A nanobody against a MoaD/ThiS family protein

The target belongs to the MoaD/ThiS family of small, ubiquitin-like proteins best known as sulfur carriers.

The target sequence, possibly one domain of the protein, is: MMVRVSGALLRFTDYRRTINVPAPTVEAGLTELAEQYRPLRPVLFDRAGRVRRAHKIFLNGEQLAGDDLSRTAGDADSLDLLLAVSGG

The binder is a 126-residue nanobody, which starts as: QVQLVESGGGLVQPGGSLRLSCAASGSSADYRVMGWYRQAPGKQRELVAHIFGSGRIYYADSVKGRFTISRDNAKNTVYLQMNSLKPEDTAVYYCNEFRVNDDDDDDDDDDITESWGQGTQVTVSS

Co-folded model of the target and the binder:
């Protein structure tokens, strides 16, 4: 799948906006992304290994719930990864 | 809450140098990235440099070789040494902090915050 990264997250992917991440599911794709860009790992996952709720995740334009990351993903799929930060 | 206080801006001739400081107040964080952005009049805010919790550093191409970011963890402060300044470096320089604090037990992910300083003006002019 093609993962699009924007906003505050760009600092963690060397300012690459689109990264090809071959993986069988959305969750597997996010895990592989964090292996390619290790500074992203503590931002993307909590200590329990769950994707942090601050991230909004869209598969082909459909927002996924935090519990729905096991969805199948393939080469034609597009994933948008957005970070909703709190504070000022 | 985190407050970021920038200092060290000013007016300098082309080829000159300035050193910016950003002191962060507030509690420690499990993971932190600090850095500098700048915004010239009529332009979008752009990256200058980051320093990661690991000590890894990233520079924008336009400042590589001229600017150096560093930090003093004991003082919770980052610095930007700016050498060989050019008129195009004229901007308001903003300190930025990205923080992650884990909350293990309740699935509440308000643990990620981003903070900005008020900015310090850098003007490079003869």
């Amino acid at each position: 799948m093609m993962v699009r990264v924007s906003g505050a997250l760009l600092r963690f992917t060397d300012y690459r906006r689109t990264i090809n991440v071959p993986a069988p599911t959305v969750e597997a794709g996010l895990t592989e992304l964090a292996e390619q860009y290790r500074p992203l790992r503590p931002v993307l996952f909590d200590r329990a290994g769950r994707v942090r709720r601050a991230h909004k995740i869209f598969l082909n334009g459909e927002q996924l719930a935090g519990d729905d990351l096991s969805r199948t993903a393939g080469d034609a799929d597009s994933l948008d990864l957005l970070l909703a930060v709190s504070g000022g | 809450q985190v407050q970021l206080v920038e200092s060290g801006g000013g007016l300098v001739q082309p080829g000159g140098s300035l050193r910016l400081s950003c002191a962060a107040s507030g509690s420690s964080a499990d993971y932190r990235v600090m850095g500098w952005y700048r915004q010239a009049p009529g332009k979008q805010r752009e990256l200058v440099a980051h320093i990661f919790g690991s000590g890894r550093i990233y520079y924008a191409d336009s400042v590589k070789g001229r600017f150096t970011i560093s930090r003093d963890n004991a003082k919770n402060t980052v610095y930007l040494q700016m050498n060989s300044l050019k008129p195009e470096d004229t901007a308001v320089y903003y300190c930025n902090e990205f923080r992650v604090n884990d909350d293990d037990d309740d699935d509440d992910d308000d643990d990620i915050t981003e903070s900005w300083g008020q900015g310090t003006q850098v003007t490079v002019s003869s």

The target's site includes helical residues Ala8, Arg11, Phe12, Pro39, Pro42 and Val43, with Leu83 on a strand. Loops contribute Asp14 and Tyr15, an arginine-rich stretch from Asp46 to Ala54, and Val85 and Ser86 near the C terminus. Numbering is sequential along each chain, with no antibody scheme.

All structures and effects described here are predictions from a structural model, unverified by measurement. Each design makes substitutions in the parent, meaning the best binder so far, and is compared with it.

We begin with p.Asp102Asn and p.Ile112Phe in CDR3. Asp102 forms salt bridges with target Arg47 and Arg52, while Ile112 lies against target Arg52 and Leu83 and hydrogen bonds through its backbone to Ser86. The predicted call is reduced binding. Phe112 reaches further, to target Val43, Ala54 and Val85, but Asn102 keeps only a hydrogen bond to Arg52. The lost charge may outweigh the added packing, though the two cannot be separated.

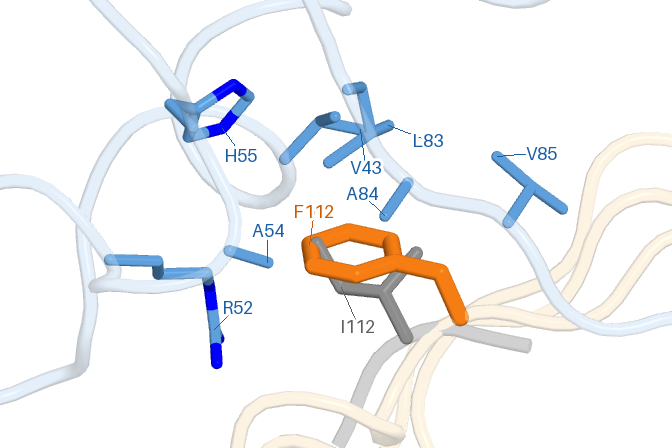
Around p.Ile112Phe lie target Val43, Arg52, Leu83 and Val85, with the old side chain gray, the new one orange and target residues blue. Each close-up shows one of several predicted models, with close polar atoms joined by dashes; a bond that most other predictions lack is treated as absent in the text.

Here p.Phe52Gly is examined, removing a CDR2 ring that rests on target Phe12 and Pro39. Predicted binding is essentially unaffected, and the parent stays. Glycine makes no lasting contact, but binder His50 gains a hydrogen bond to the backbone of target Arg11, which may compensate.

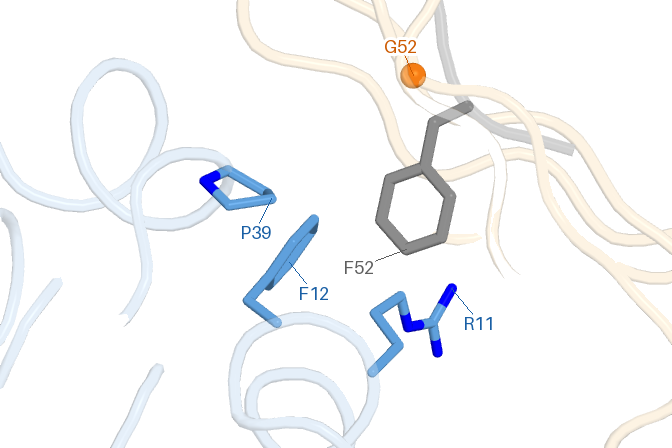
The p.Phe52Gly site is shown with target Arg11, Phe12 and Pro39.

Binder Tyr58 in CDR2 contacts target Asp14 and Tyr15, and Asp104 in CDR3 pairs with target Arg47. When p.Tyr58Trp and p.Asp104Lys are introduced, predicted binding declines. The model cannot place this design reliably. Lysine could repel the arginine, or tryptophan could be too bulky.

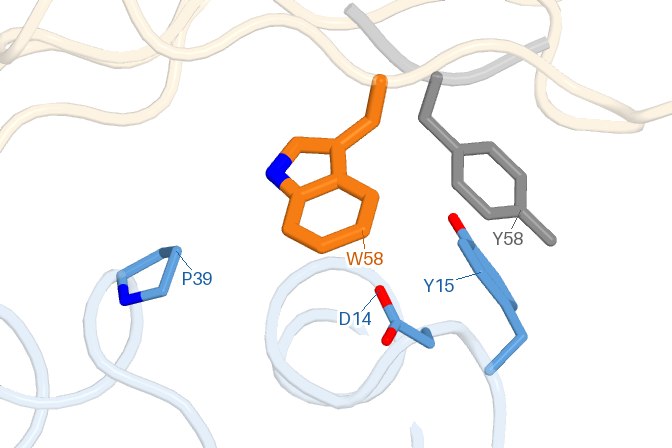
Target Asp14, Tyr15 and Pro39 are drawn around p.Tyr58Trp.

The substitution p.Phe98Tyr adds a hydroxyl to a CDR3 ring nestled among target Ala8, Arg11, Phe12, Val43 and Leu83. In terms of predicted binding, it is a large step backward. No dependable pose emerges. This largely nonpolar pocket probably offers neither room nor a partner for the hydroxyl.

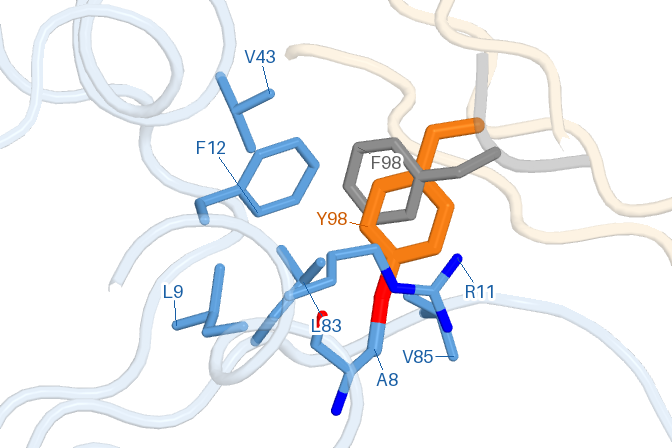
Here p.Phe98Tyr appears among target Ala8, Arg11, Phe12, Val43 and Leu83.

Next, p.Phe98Trp alters the same pocket residue, while p.Glu114His replaces a CDR3 glutamate that forms a salt bridge with target Arg11 and a backbone hydrogen bond with Ser86. The prediction is sharply reduced binding, with the pose unresolved. An oversized ring and a lost charge pair are both plausible causes.

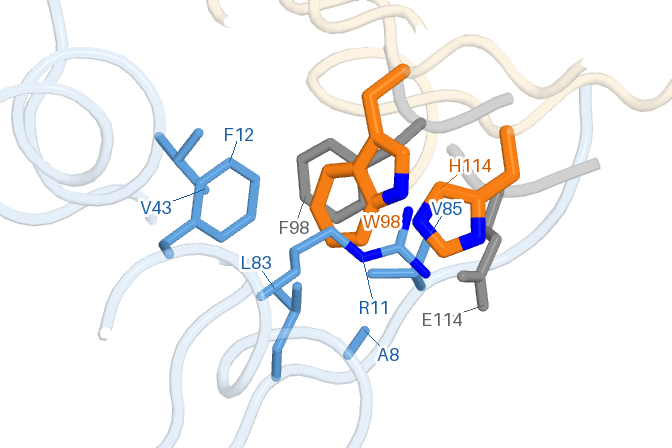
Both p.Phe98Trp and p.Glu114His are shown near target Arg11, Phe12, Leu83 and Val85.

In CDR1, p.Tyr31Arg replaces a residue that touches target Phe12, Pro42 and Val43 and hydrogen bonds to the Pro39 backbone. Binding is expected to be about unchanged, so the parent is kept. Arginine retains only the Pro42 contact, and binder Ile112 loses its backbone-to-backbone bond with target Ser86. The contacts do not explain why this costs so little.

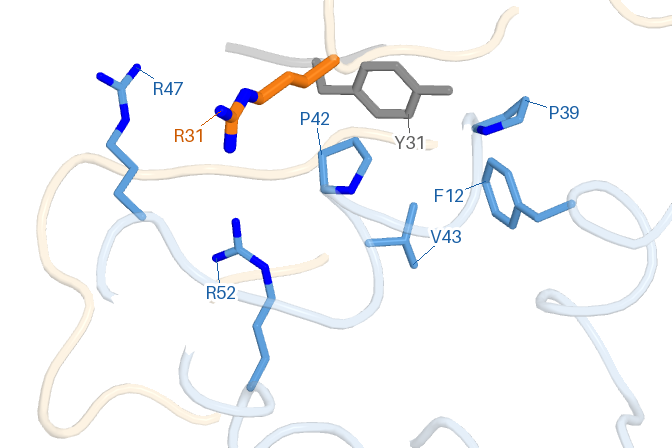
Target Phe12, Pro39, Pro42 and Val43 surround p.Tyr31Arg.

When p.Asp104Tyr takes away that aspartate's salt bridge to target Arg47, predicted binding holds steady, and the substitution is not kept. Tyrosine finds no stable partner, while binder Val100 picks up target Arg52. The bridge seems dispensable, perhaps because binder Asp102 also engages Arg47.

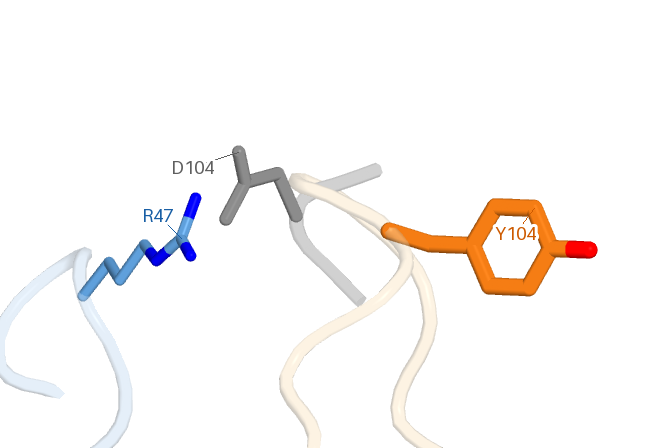
The p.Asp104Tyr site is drawn with target Arg47.

The pair p.Ile112Arg and p.Glu114Gln changes both residues that bond to the backbone of target Ser86, whose side chains meet target Arg52 and Leu83, and Arg11, respectively. For modelled binding, this is a major setback, and the pose is uncertain. Adding a positive charge and removing a negative one probably suits these arginines poorly, though neither substitution can be singled out.

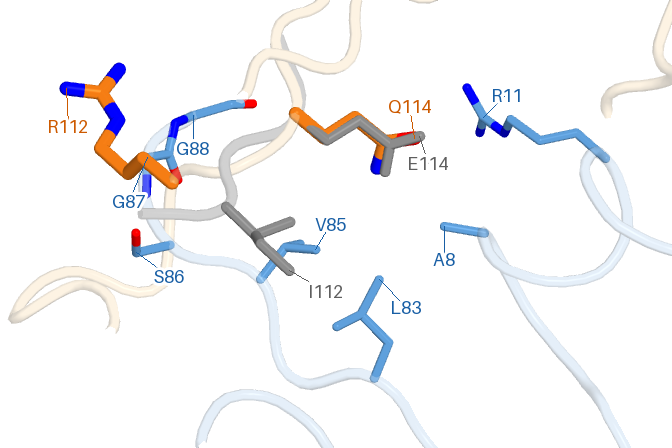
An overlay shows p.Ile112Arg and p.Glu114Gln with target Arg11, Leu83, Val85 and Ser86.

With p.Phe98Ser, the ring in the pocket by target Phe12, Val43 and Leu83 gives way to a small polar group. The predicted call is much weaker binding. The model finds no convincing placement, presumably because serine leaves the pocket unfilled.

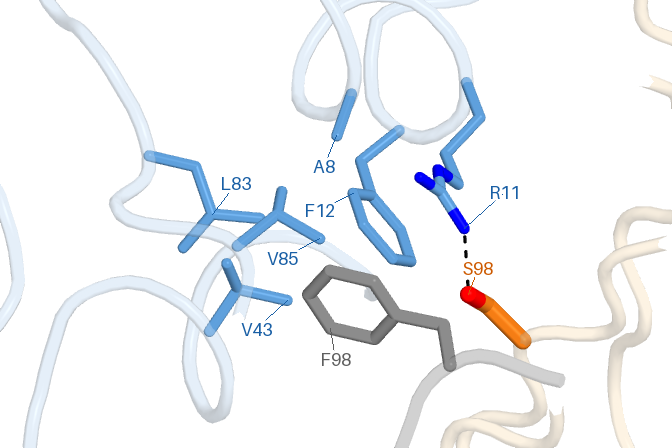
Target Ala8, Arg11, Phe12, Val43 and Leu83 frame p.Phe98Ser.

Here p.Asp107Glu lengthens a CDR3 residue that only grazes target Arg53. Predicted binding is about the same, and the parent stands. Glutamate reaches target Arg50 to form a salt bridge, but such a pair, if exposed to water, may be worth little.

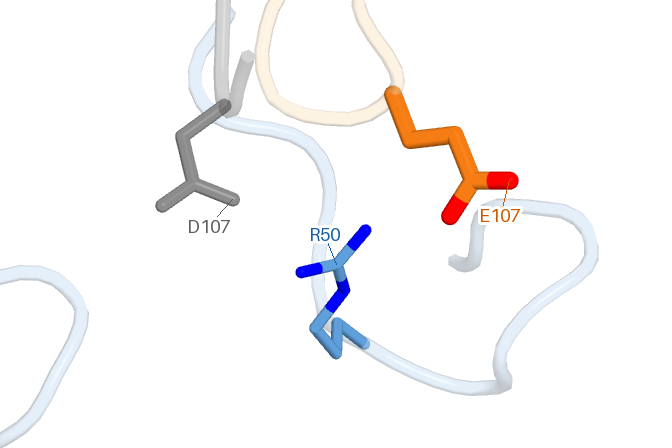
An overlay shows p.Asp107Glu beside target Arg50.

Binder Asn96, at the base of CDR3, hydrogen bonds to target Arg11. When p.Asn96Val is introduced, predicted binding falls steeply. No reliable pose remains. Valine cannot accept that bond, and its branched shape may sit badly beside the arginine.

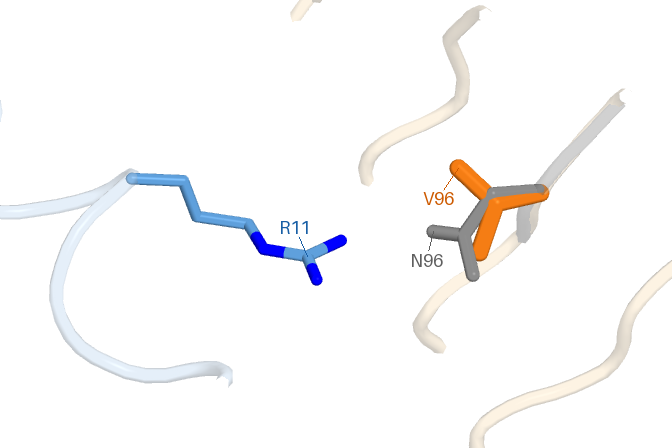
In this overlay, p.Asn96Val is shown with target Arg11.

The substitution p.Ile112Thr shrinks the side chain lying against target Arg52 and Leu83 and makes it more polar. In predicted binding, this is a long step back from the parent. The binder can no longer be placed with confidence. Threonine could still make the backbone bonds, so the nonpolar side chain itself appears to matter.

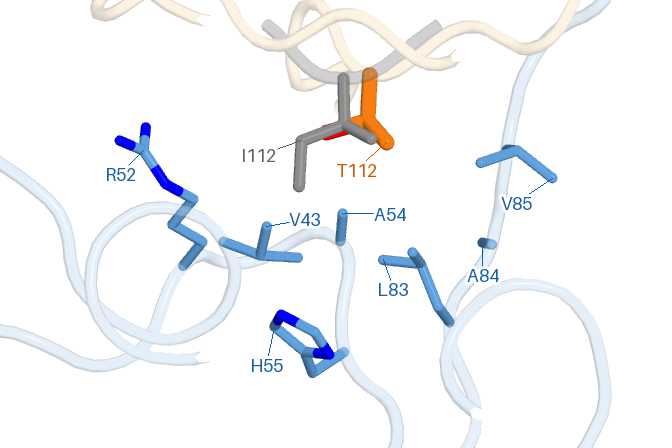
The view of p.Ile112Thr includes target Arg52, Ala54, Leu83 and Val85.

Now p.Phe98Ile is combined with p.Asp102Tyr, changing the pocket ring and the aspartate paired with target Arg47 and Arg52. The model calls for reduced binding and gives no trustworthy pose. Either could be responsible, although the result fits a pocket that prefers phenylalanine's flat shape to nonpolar bulk alone.

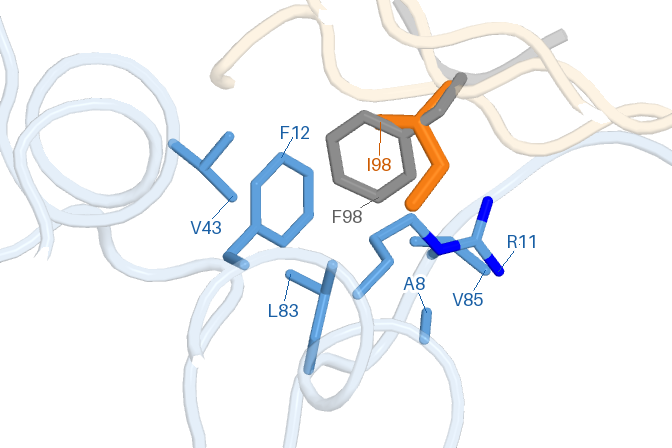
Target Ala8, Phe12, Val43 and Leu83 are drawn around p.Phe98Ile.

In CDR2, p.Arg56Lys alters a residue with no persistent target contact. Predicted binding is enhanced, and this design becomes the parent. Lysine settles against target Pro39. Its slimmer chain may fit there more easily, though this modest contact is only a partial explanation.

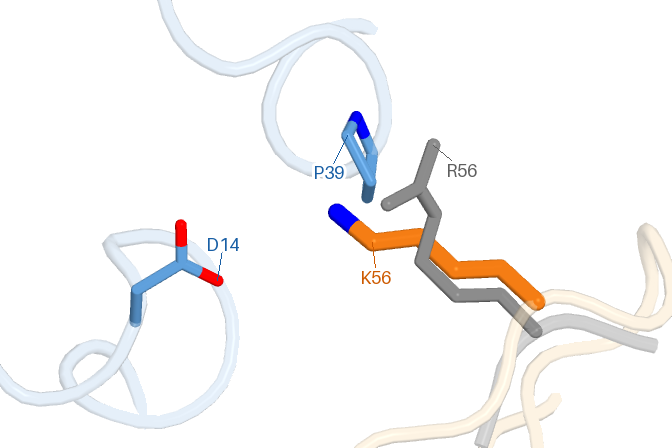
Here p.Arg56Lys is shown with target Asp14 and Pro39.

Binder Ser54 in CDR2 has no regular partner, while Tyr58 lies against target Asp14 and Tyr15. When p.Ser54Glu and p.Tyr58Lys are introduced, predicted binding improves, and both are carried forward. Lys58 forms a salt bridge with target Asp14, and Glu54 just brushes Pro39. Binder Ile112 gains target Ala54, while Tyr31 loses its hydrogen bond to Pro39. The new charge pair is an appealing explanation, but is not tested alone.

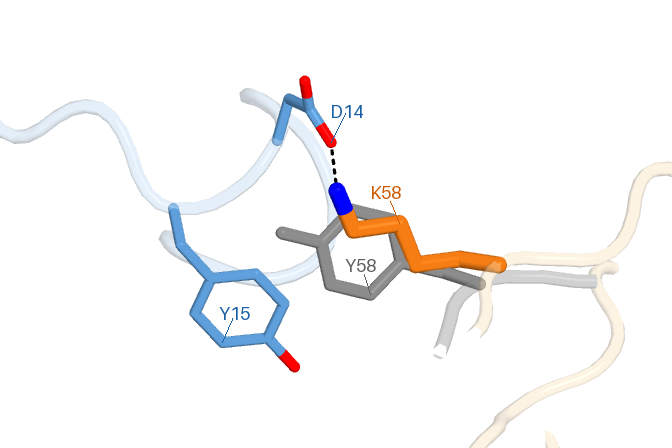
Target Asp14 and Tyr15 accompany p.Tyr58Lys.

The CDR3 pair p.Asp108Arg and p.Asp111Glu changes one aspartate that skims target Arg53 and another that, in this parent, has no lasting contact. In terms of predicted binding it is an improvement, and it becomes the parent. Glu111 remains unengaged. Arg108 forms a salt bridge with target Asp46, hydrogen bonds to the Val51 backbone and lies against Arg50 and Arg53. Arginines can stack despite their like charge, so these contacts plausibly explain the gain, though Glu111 may contribute indirectly.

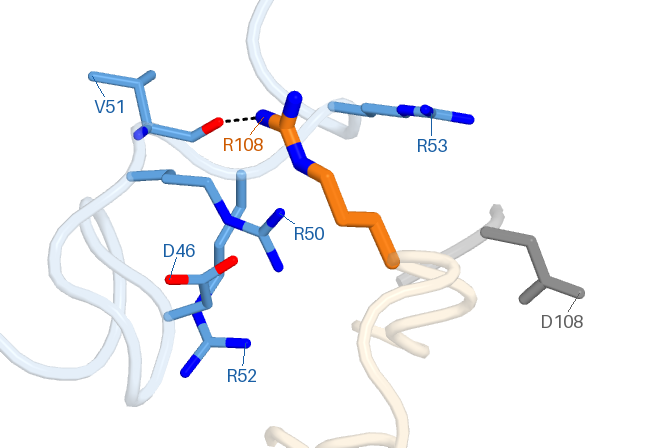
An overlay places p.Asp108Arg among target Asp46, Arg50, Val51 and Arg53.

With p.Asn96Glu, an acid replaces the amide that hydrogen bonds to target Arg11. The predicted call is weaker binding. Glu96 does form a salt bridge with Arg11, and binder His50 gains contact with target Tyr15, but Asp110 loses its packing against target Arg52. Since binder Glu114 already pairs with Arg11, another, longer acid may be costly to bury there.

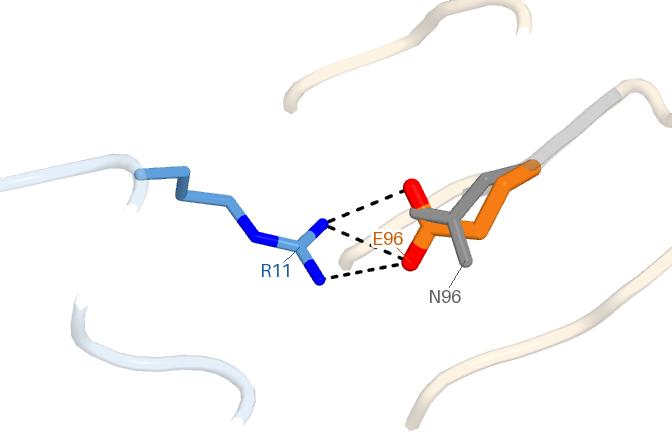
The p.Asn96Glu site is shown with target Arg11.

Here p.Asn96Glu, again at target Arg11, is joined by p.Asp110Pro in CDR3, where the aspartate forms a salt bridge with target Arg52 while sitting near the like charge of Asp46. Predicted binding is diminished. Glu96 pairs with Arg11, and proline touches Arg52 without the bridge. Binder Tyr31 regains its bond to target Pro39, but Val100, Asp102 and Ile112 lose packing against target Val43, Arg47 and Ala54, respectively. Proline may reshape the loop, though Glu96 is unfavorable even without it.

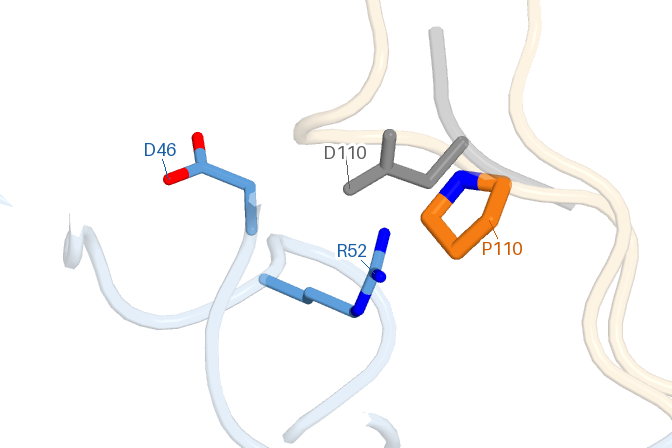
Target Asp46 and Arg52 are drawn beside p.Asp110Pro.

When p.Asn96Glu, replacing the same partner of target Arg11, is paired with p.Asn101Tyr at a CDR3 position lacking steady contact, predicted binding declines. The salt bridge forms again, Tyr101 finds no partner, and binder Glu111 comes to touch target Ser86. Taken with the valine result, this suggests position 96 needs a compact, neutral hydrogen bonder.

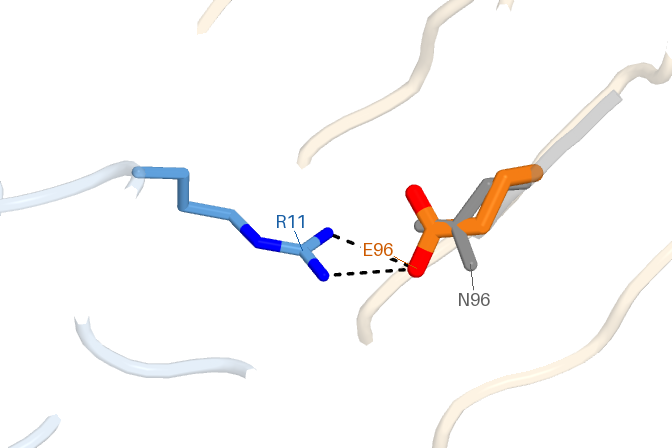
Here p.Asn96Glu is drawn facing target Arg11.

The best design overall carries p.Ser54Glu, p.Arg56Lys, p.Tyr58Lys, p.Asp108Arg and p.Asp111Glu. It is predicted to bind far better than the starting nanobody, with moderate confidence in the modelled interface.

Its sequence is: QVQLVESGGGLVQPGGSLRLSCAASGSSADYRVMGWYRQAPGKQRELVAHIFGEGKIKYADSVKGRFTISRDNAKNTVYLQMNSLKPEDTAVYYCNEFRVNDDDDDDRDDEITESWGQGTQVTVSS

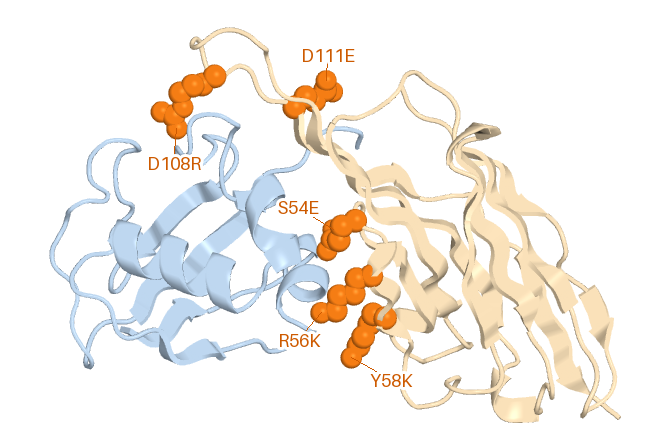
The whole final complex shows the target in pale blue and the binder in pale orange, with side chains that differ from the start as orange spheres.

For this target, the predictions favor a core carried by CDR3. Binder position 98 wants phenylalanine in the pocket lined by target Ala8, Arg11, Phe12, Val43 and Leu83. Position 96 wants asparagine facing target Arg11, and position 112 a nonpolar side chain, isoleucine being the best tried, against target Leu83. Acids at 102 and 114, facing the target's arginines, seem worth keeping, although they were changed only alongside other residues.

Around that core, the predictions favor lysine at binder position 56 and, on the evidence of paired substitutions, lysine at 58 and arginine at 108, opposite target Asp14 and Asp46. Positions 31, 52, 104 and 107 tolerate the changes tried. What they advise against is resizing or adding polarity to Phe98, making 112 polar, placing valine or glutamate at 96, and assuming that another salt bridge to a target arginine will strengthen binding.